The target was the putative Se/S carrier protein-like domain-containing protein from Eubacteriales.

Target sequence: MKSQQQNNVVIVTFYSISSCLMLNNKLKEIGIQSLIIPTPRDLSSSCGNSLATSIKNREALEKVIDEFDYEVDRVEDYCLYESDKLKEIL

Starting nanobody sequence: EVQLLESGGGLVQPGGSLRLSCAASGFSIRHQSMSWVRQAPGKGPEWVSGIRGVRGTTYYADSVKGRFTISRDNSKNTLYLQMNSLRAEDTAVYYCAKYYFDGNKPIILYRGQGTLVTVSS

All structures and outcomes described here were predicted by computation, and none was measured in an experiment.

The first mutant carried L109S, in CDR3 of the binder (residues are numbered sequentially along each chain). Leu109 had only grazed the target's Asp77. Set against the target, the mutant showed a large gain in predicted affinity and became the parent, the design on which further edits were made. Ser109 made no lasting target contact, but the backbones of binder Gly26 and Ser33 gained hydrogen bonds to target Arg58 and Glu76, respectively. Removing a hydrophobic group from beside a carboxylate may have let the loops settle more favorably.

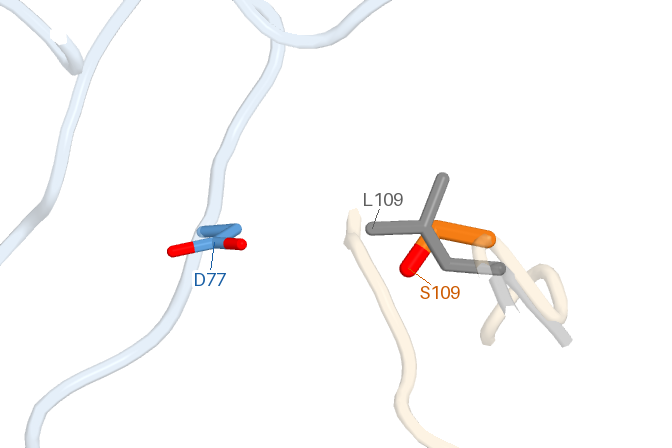
L109S beside target Asp77, with the old side chain in gray, the new one in orange and the target residue in blue. In every panel, a dashed line is a polar contact in that particular model; the discussion ignores those that don't recur across predictions.

Y99W enlarged a CDR3 tyrosine that lightly touched target Asp77. Put simply, the edit was predicted to make the binder stick less tightly, and it was dropped. Trp99 touched Asp77 just as lightly, while binder Gly26, Ser28 and Ser33 lost their backbone hydrogen bonds to target Arg58, Glu62 and Glu76. The larger ring perhaps disturbed the neighboring loop while adding no packing of its own.

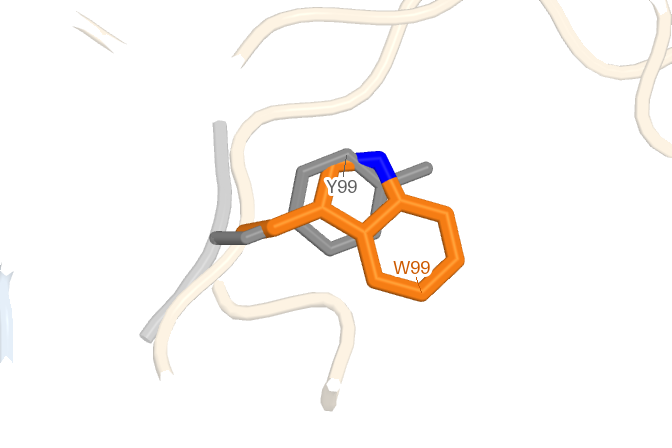
Y99W, with no target residue near enough to be drawn.

F101W altered a CDR3 phenylalanine that lay against target Leu43, Glu76 and Tyr78 and formed backbone-to-backbone hydrogen bonds with Asp77 and Cys79. The modelled grip on the target loosened sharply, so Phe101 stayed. The mutant could not be placed reliably on the target, leaving its contacts unknown. A fused double ring was plausibly too large for the site.

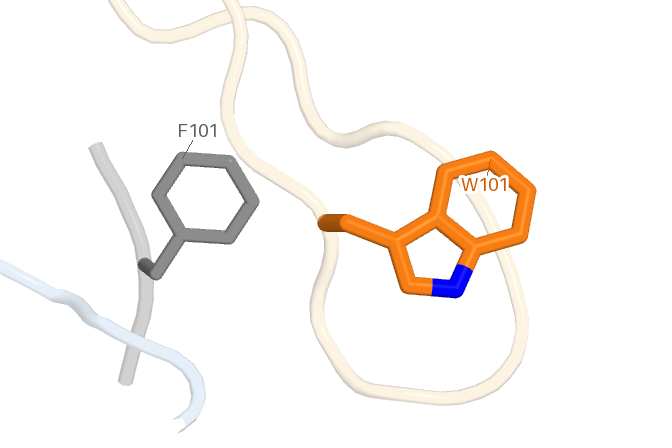
F101W, with the parent laid onto the new pose and no target residue close enough to draw.

F101Y added only a hydroxyl to the same ring, in its place against target Leu43, Glu76 and Tyr78. This mutant was expected to keep about the affinity of the parent, which was retained. Tyr101 preserved the packing and backbone bonds and added a hydrogen bond to target Arg74. That bond may have merely repaid the cost of taking the hydroxyl out of water.

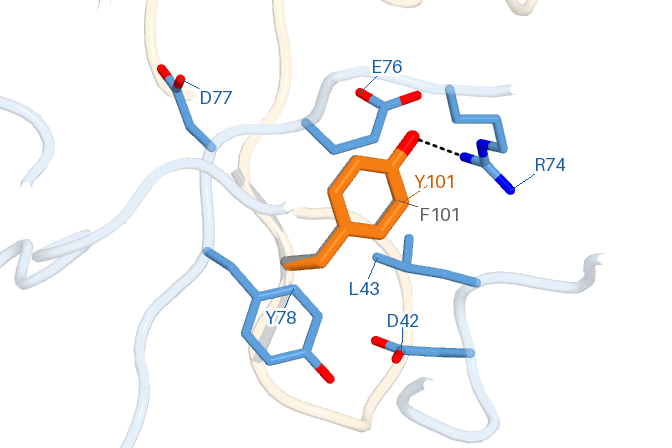
F101Y among target Asp42, Leu43, Arg74, Glu76, Asp77 and Tyr78.

R30N, in CDR1, replaced an arginine that rested on target Asp66 and formed a salt bridge with it. Assessed against the target, the mutant showed essentially no change in predicted affinity and was not carried forward. Asn30 only brushed Asp66, so the salt bridge was apparently worth little. The backbone bonds lost with Y99W disappeared here too, which suggested that their loss alone did not explain that earlier result.

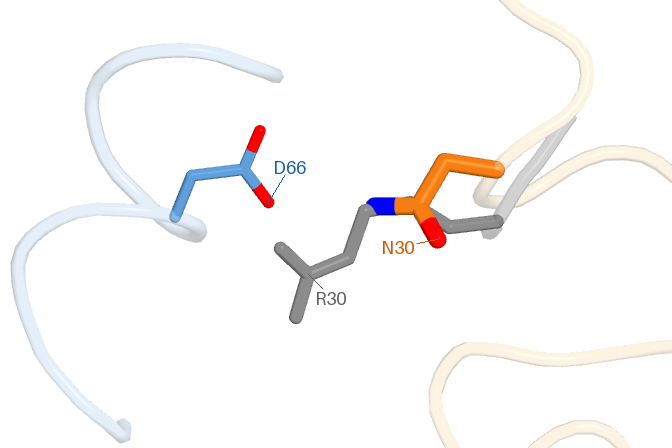
R30N next to target Asp66.

Y100P put proline in place of a CDR3 tyrosine that packed against target Asn7, Asp77 and Cys79. In short, the binder was predicted to stick far less tightly, and the edit was discarded. No dependable binding pose emerged. Proline removed the aromatic surface and restricted the backbone next to binder Phe101, and either effect could have been responsible.

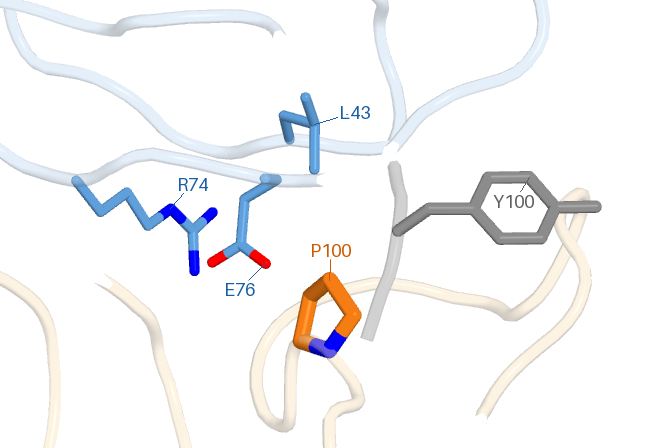
Y100P with target Leu43, Arg74 and Glu76, the parent laid onto the new pose.

Q32Y exchanged a CDR1 glutamine that leaned on target Val75 for tyrosine. The computed grip tightened, and L109S/Q32Y became the parent. Tyr32 packed against target Glu62, Val75 and Glu76 and hydrogen-bonded to Glu62, although binder Gly26 lost its backbone bond to target Arg58. Tyrosine probably suited this spot because it could span the target's helix and strand, offering both a broad ring and a polar group.

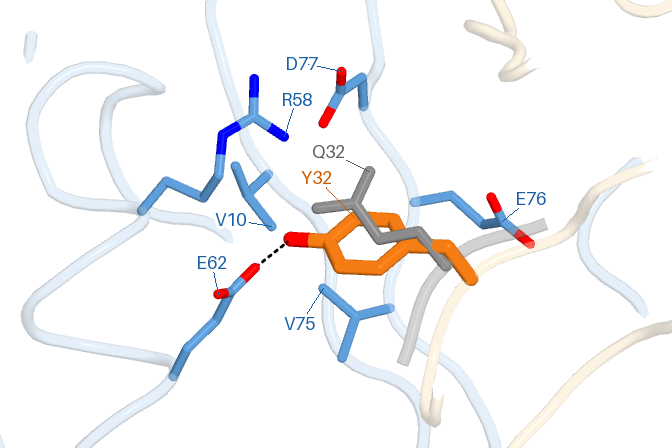
Q32Y among target Val10, Arg58, Glu62, Val75, Glu76 and Asp77.

R30K kept a positive charge where binder Arg30 paired with target Asp66. The mutant was expected to match the parent's affinity, more or less, and Arg30 remained. Lys30 formed the same salt bridge, so the two basic side chains seemed interchangeable here.

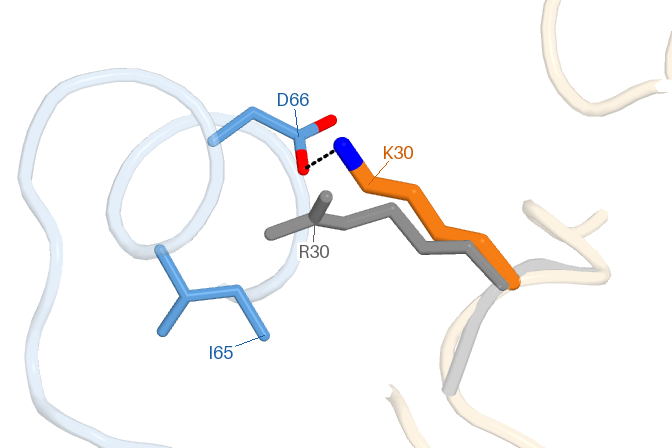
R30K beside target Ile65 and Asp66.

F101H placed a smaller, more polar ring at binder Phe101, which in this parent contacted target Asp42, Leu43, Glu76 and Tyr78. Against the target, predicted affinity was about unchanged, and the parent stood. His101 kept the backbone bonds and all the packing except that with Asp42, and it hydrogen-bonded to Glu76. Binder Tyr32 also gained a hydrogen bond to target Arg58, and binder Arg52 a salt bridge to target Asp73. The site appeared to accept a single aromatic ring, whether polar or not.

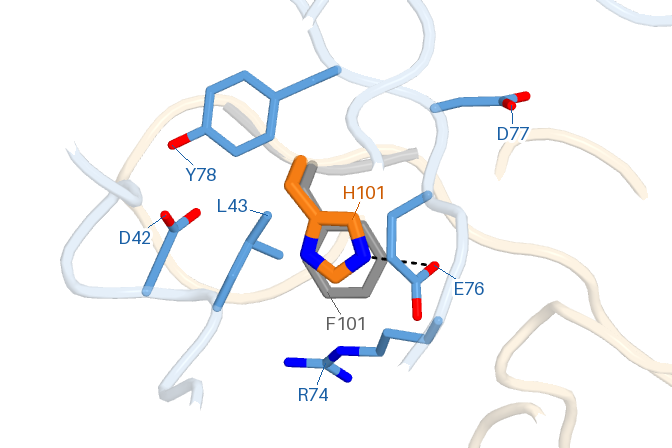
F101H among target Asp42, Leu43, Arg74, Glu76, Asp77 and Tyr78.

H31E introduced an acid in CDR1, where His31 sat against target Ile65 and Val75 and bonded to the Val75 backbone through its own. Simply put, the edit made the modelled binder stick much less tightly, and it was set aside. The complex was too uncertain for contacts to be assigned. A carboxylate was probably ill suited to a hydrophobic patch flanked by the target's acidic Glu62 and Asp66.

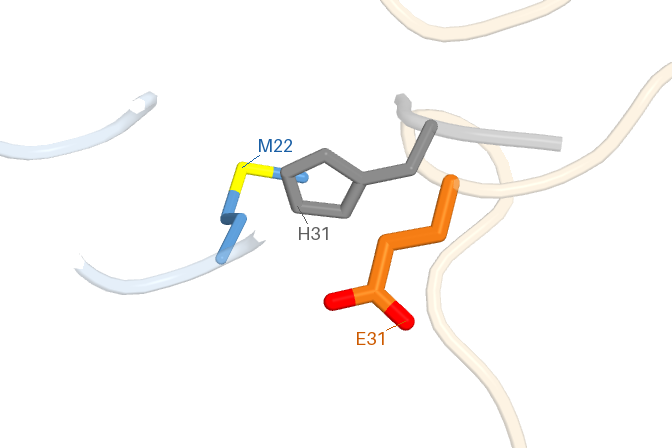
H31E with target Met22, the parent superimposed on the new pose.

R55G removed a CDR2 side chain that lay against target Tyr15 and hydrogen-bonded to it. The predicted grip loosened greatly, and the parent kept Arg55. Gly55 had no stable contact with the target, and the binder shifted position. The arginine may have anchored this edge of the interface, though glycine could also have made the loop too flexible.

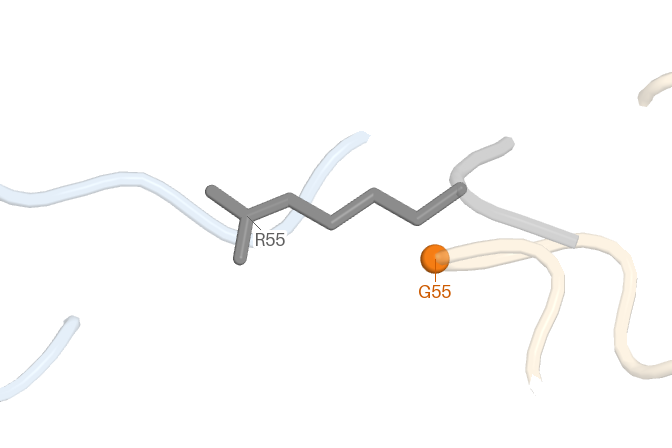
R55G, with the parent laid onto the new pose and no target residue within drawing distance.

D102L substituted leucine for a CDR3 aspartate that made only glancing contact with target Asp42, Tyr78 and Cys79. The mutant was expected to lose a great deal of affinity and was not kept. Leu102 packed against Cys79, binder Asn104 met target Asp42, and binder Tyr32 bonded to target Arg58, but binder Gly103 lost its backbone hydrogen bond to Asp42. These changes did not readily explain so large an effect. Aspartate often stabilizes turns and may have held this loop in shape.

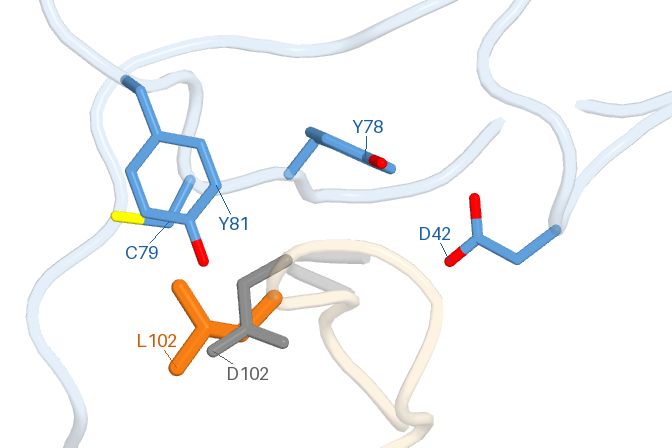
D102L near target Asp42, Tyr78, Cys79 and Tyr81.

R30G deleted the side chain through which binder Arg30 formed its salt bridge with target Asp66. Evaluated against the target, the mutant showed no appreciable change in computed affinity, and the parent was retained. Gly30 made no persistent contact. With asparagine, lysine and glycine all tolerated, the bridge seemed dispensable, as ion pairs exposed to water often are.

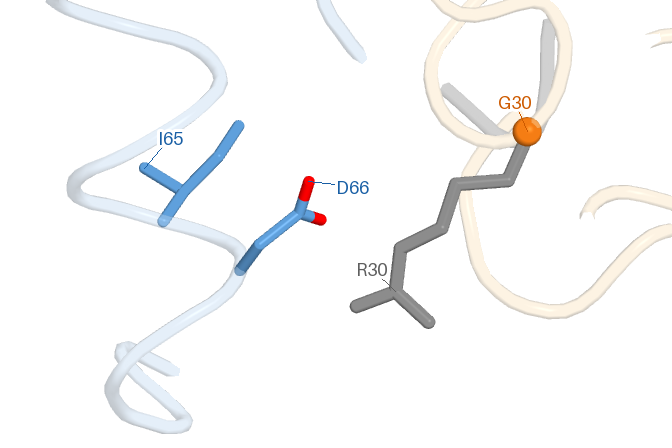
R30G beside target Ile65 and Asp66.

G103L added a side chain to a CDR3 glycine whose backbone hydrogen-bonded to target Asp42 and Tyr78. In plain terms, the binder was predicted to stick much as before, and Gly103 stayed. Leu103 packed against Asp42 in place of those bonds. Binder Phe27 and Tyr32 gained contacts with target Arg58, as did binder His31 with target Glu62, while binder Arg55 lost its hydrogen bond to target Tyr15. The gains and losses presumably cancelled.

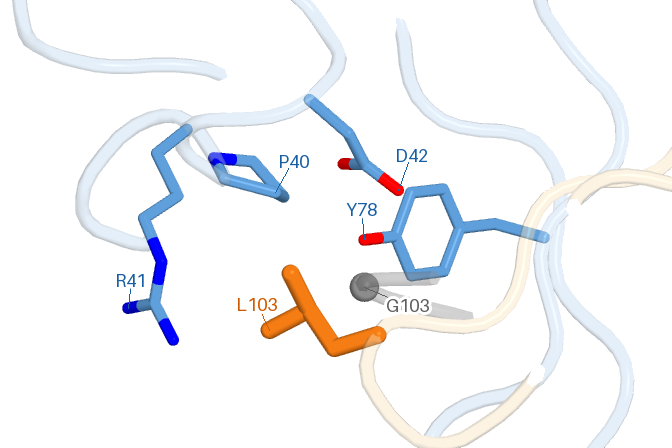
G103L with target Pro40, Arg41, Asp42 and Tyr78.

H31F put a larger, nonpolar ring where binder His31 met target Ile65 and Val75. The modelled grip tightened, making L109S/Q32Y/H31F the parent. Phe31 kept that packing and the backbone bond to Val75, and it also reached target Glu62 and Asp66. Binder Ser28 gained a hydrogen bond to Glu62 as well. The phenyl ring likely covered the hydrophobic patch between helix and strand more fully, a reading consistent with the poor showing of glutamate.

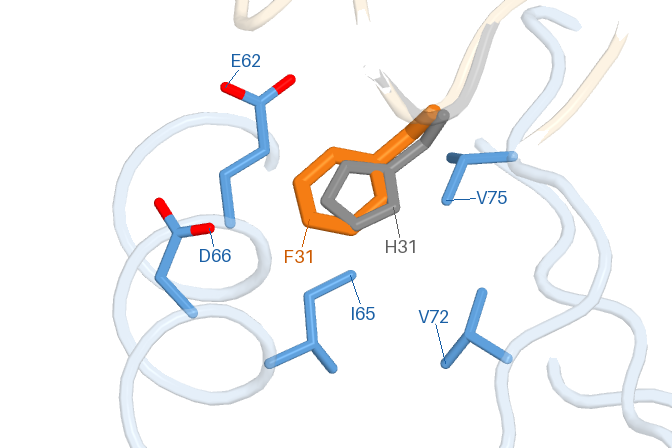
H31F among target Glu62, Ile65, Asp66, Val72 and Val75.

F27Y added a hydroxyl to a CDR1 ring that skimmed target Arg58 and Glu62. The mutant was expected to hold roughly the parent's affinity and was not adopted. Tyr27 touched the same residues just as faintly, so the hydroxyl apparently found no useful partner.

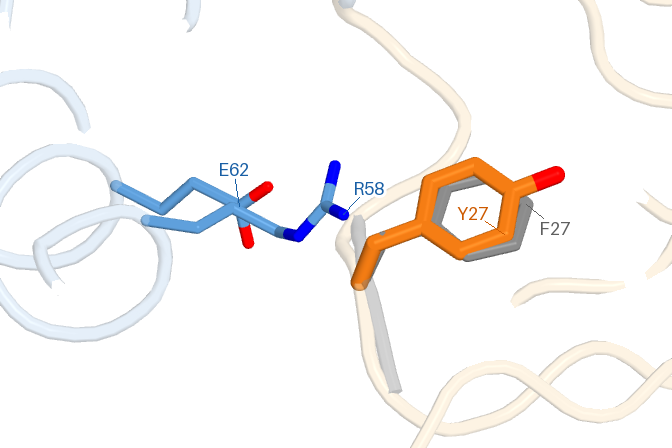
F27Y near target Arg58 and Glu62.

R55G was then made in the Phe31 parent, where binder Arg55 still packed against and hydrogen-bonded to target Tyr15. Set against the target, this mutant showed a large loss in predicted affinity and was rejected. This time no trustworthy pose was found. The added packing in CDR1 seemingly could not make up for the missing arginine in CDR2.

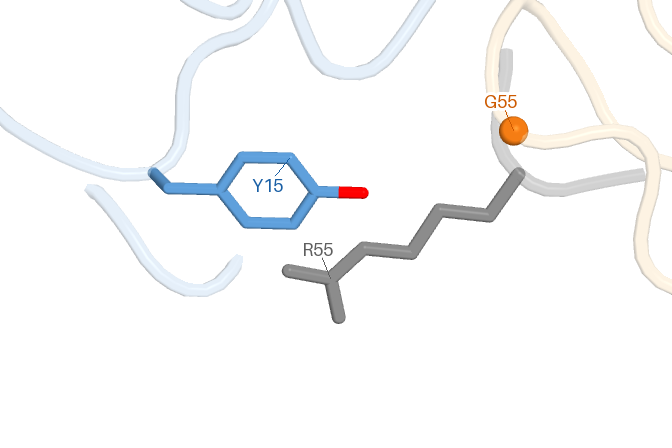
R55G beside target Tyr15.

F31I placed a branched aliphatic side chain where binder Phe31 covered target Glu62, Ile65, Asp66 and Val75. Put simply, the binder was predicted to stick less tightly, so Phe31 remained. Ile31 kept the contacts with Glu62 and Val75, including the backbone bond, but no longer packed against Ile65 or Asp66. Binder Ser28 and Ser33 lost hydrogen bonds to target Glu62 and Arg74, and binder Val54 lost its packing with target Asp73, although binder Tyr100 gained a bond to target Gln6. Hydrophobicity alone seemed insufficient without the reach of a flat ring.

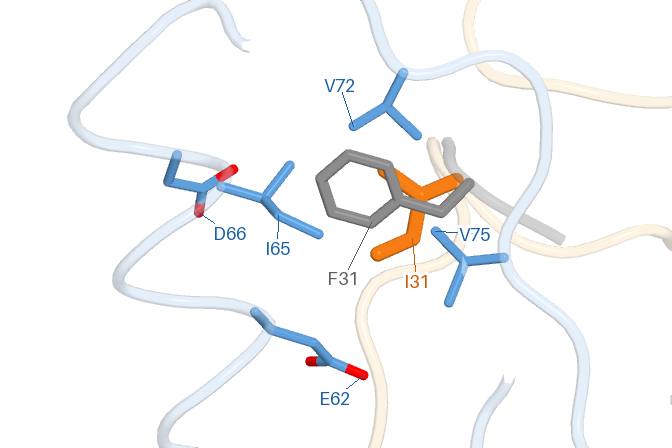
F31I among target Glu62, Ile65, Asp66, Val72 and Val75.

S33N enlarged a CDR1 serine that hydrogen-bonded to target Arg74 and Glu76 through its side chain, and to Glu76 through its backbone. The computed grip loosened markedly, and the parent was unchanged. Asn33 kept only a side-chain bond to Glu76. Binder Arg52 traded packing against target Arg74 for a salt bridge with Asp73, binder Tyr100 moved from target Asp77 and Cys79 to Leu43, and binder Tyr32 gained a bond to target Arg58. The amide was probably too bulky for a polar site that fitted a small hydroxyl.

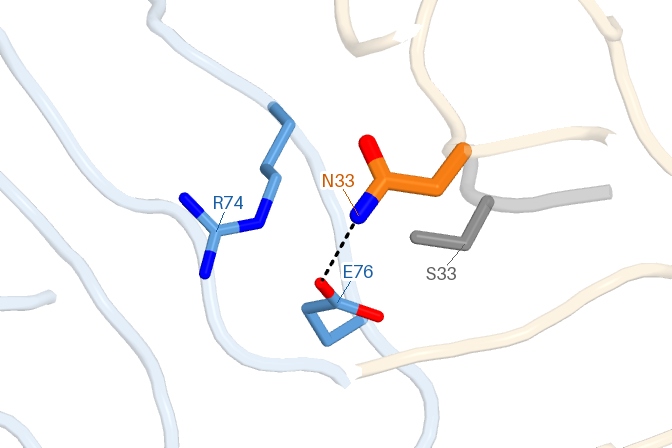
S33N with target Arg74 and Glu76.

The best design of the series was L109S/Q32Y/H31F, which ranked far above the start in predicted binding and had a confidently modelled interface.

Final sequence: EVQLLESGGGLVQPGGSLRLSCAASGFSIRFYSMSWVRQAPGKGPEWVSGIRGVRGTTYYADSVKGRFTISRDNSKNTLYLQMNSLRAEDTAVYYCAKYYFDGNKPIISYRGQGTLVTVSS

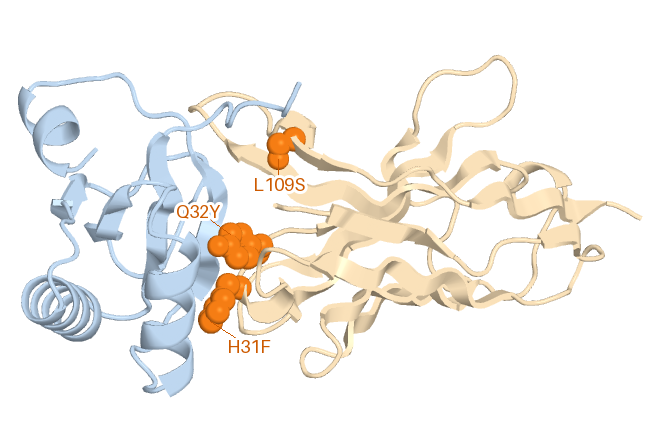
The whole final complex, with the target in pale blue, the binder in pale orange and the side chains that differ from the start as orange spheres.

Overall, the predictions favored a binder that followed the target from Asp73 to Cys79, making backbone-to-backbone hydrogen bonds through binder Val54, Phe31 and Phe101. In CDR1 they preferred a nonpolar aromatic ring at position 31 over target Ile65 and Val75, tyrosine at 32 reaching target Glu62, and a small hydroxyl at 33 for target Arg74 and Glu76. In CDR2 they favored arginine at 55 against target Tyr15. In CDR3 they favored tyrosine at 100, a single aromatic ring at 101, aspartate at 102, and serine over leucine at 109, although the last two positions had little direct contact with the target.

Binder positions 27, 30 and 103 tolerated the substitutions tried but gained nothing from them. The changes to avoid, according to the predictions, were glutamate or isoleucine at 31, the added bulk of asparagine at 33 or tryptophan at 99 or 101, glycine at 55, proline at 100 and leucine at 102.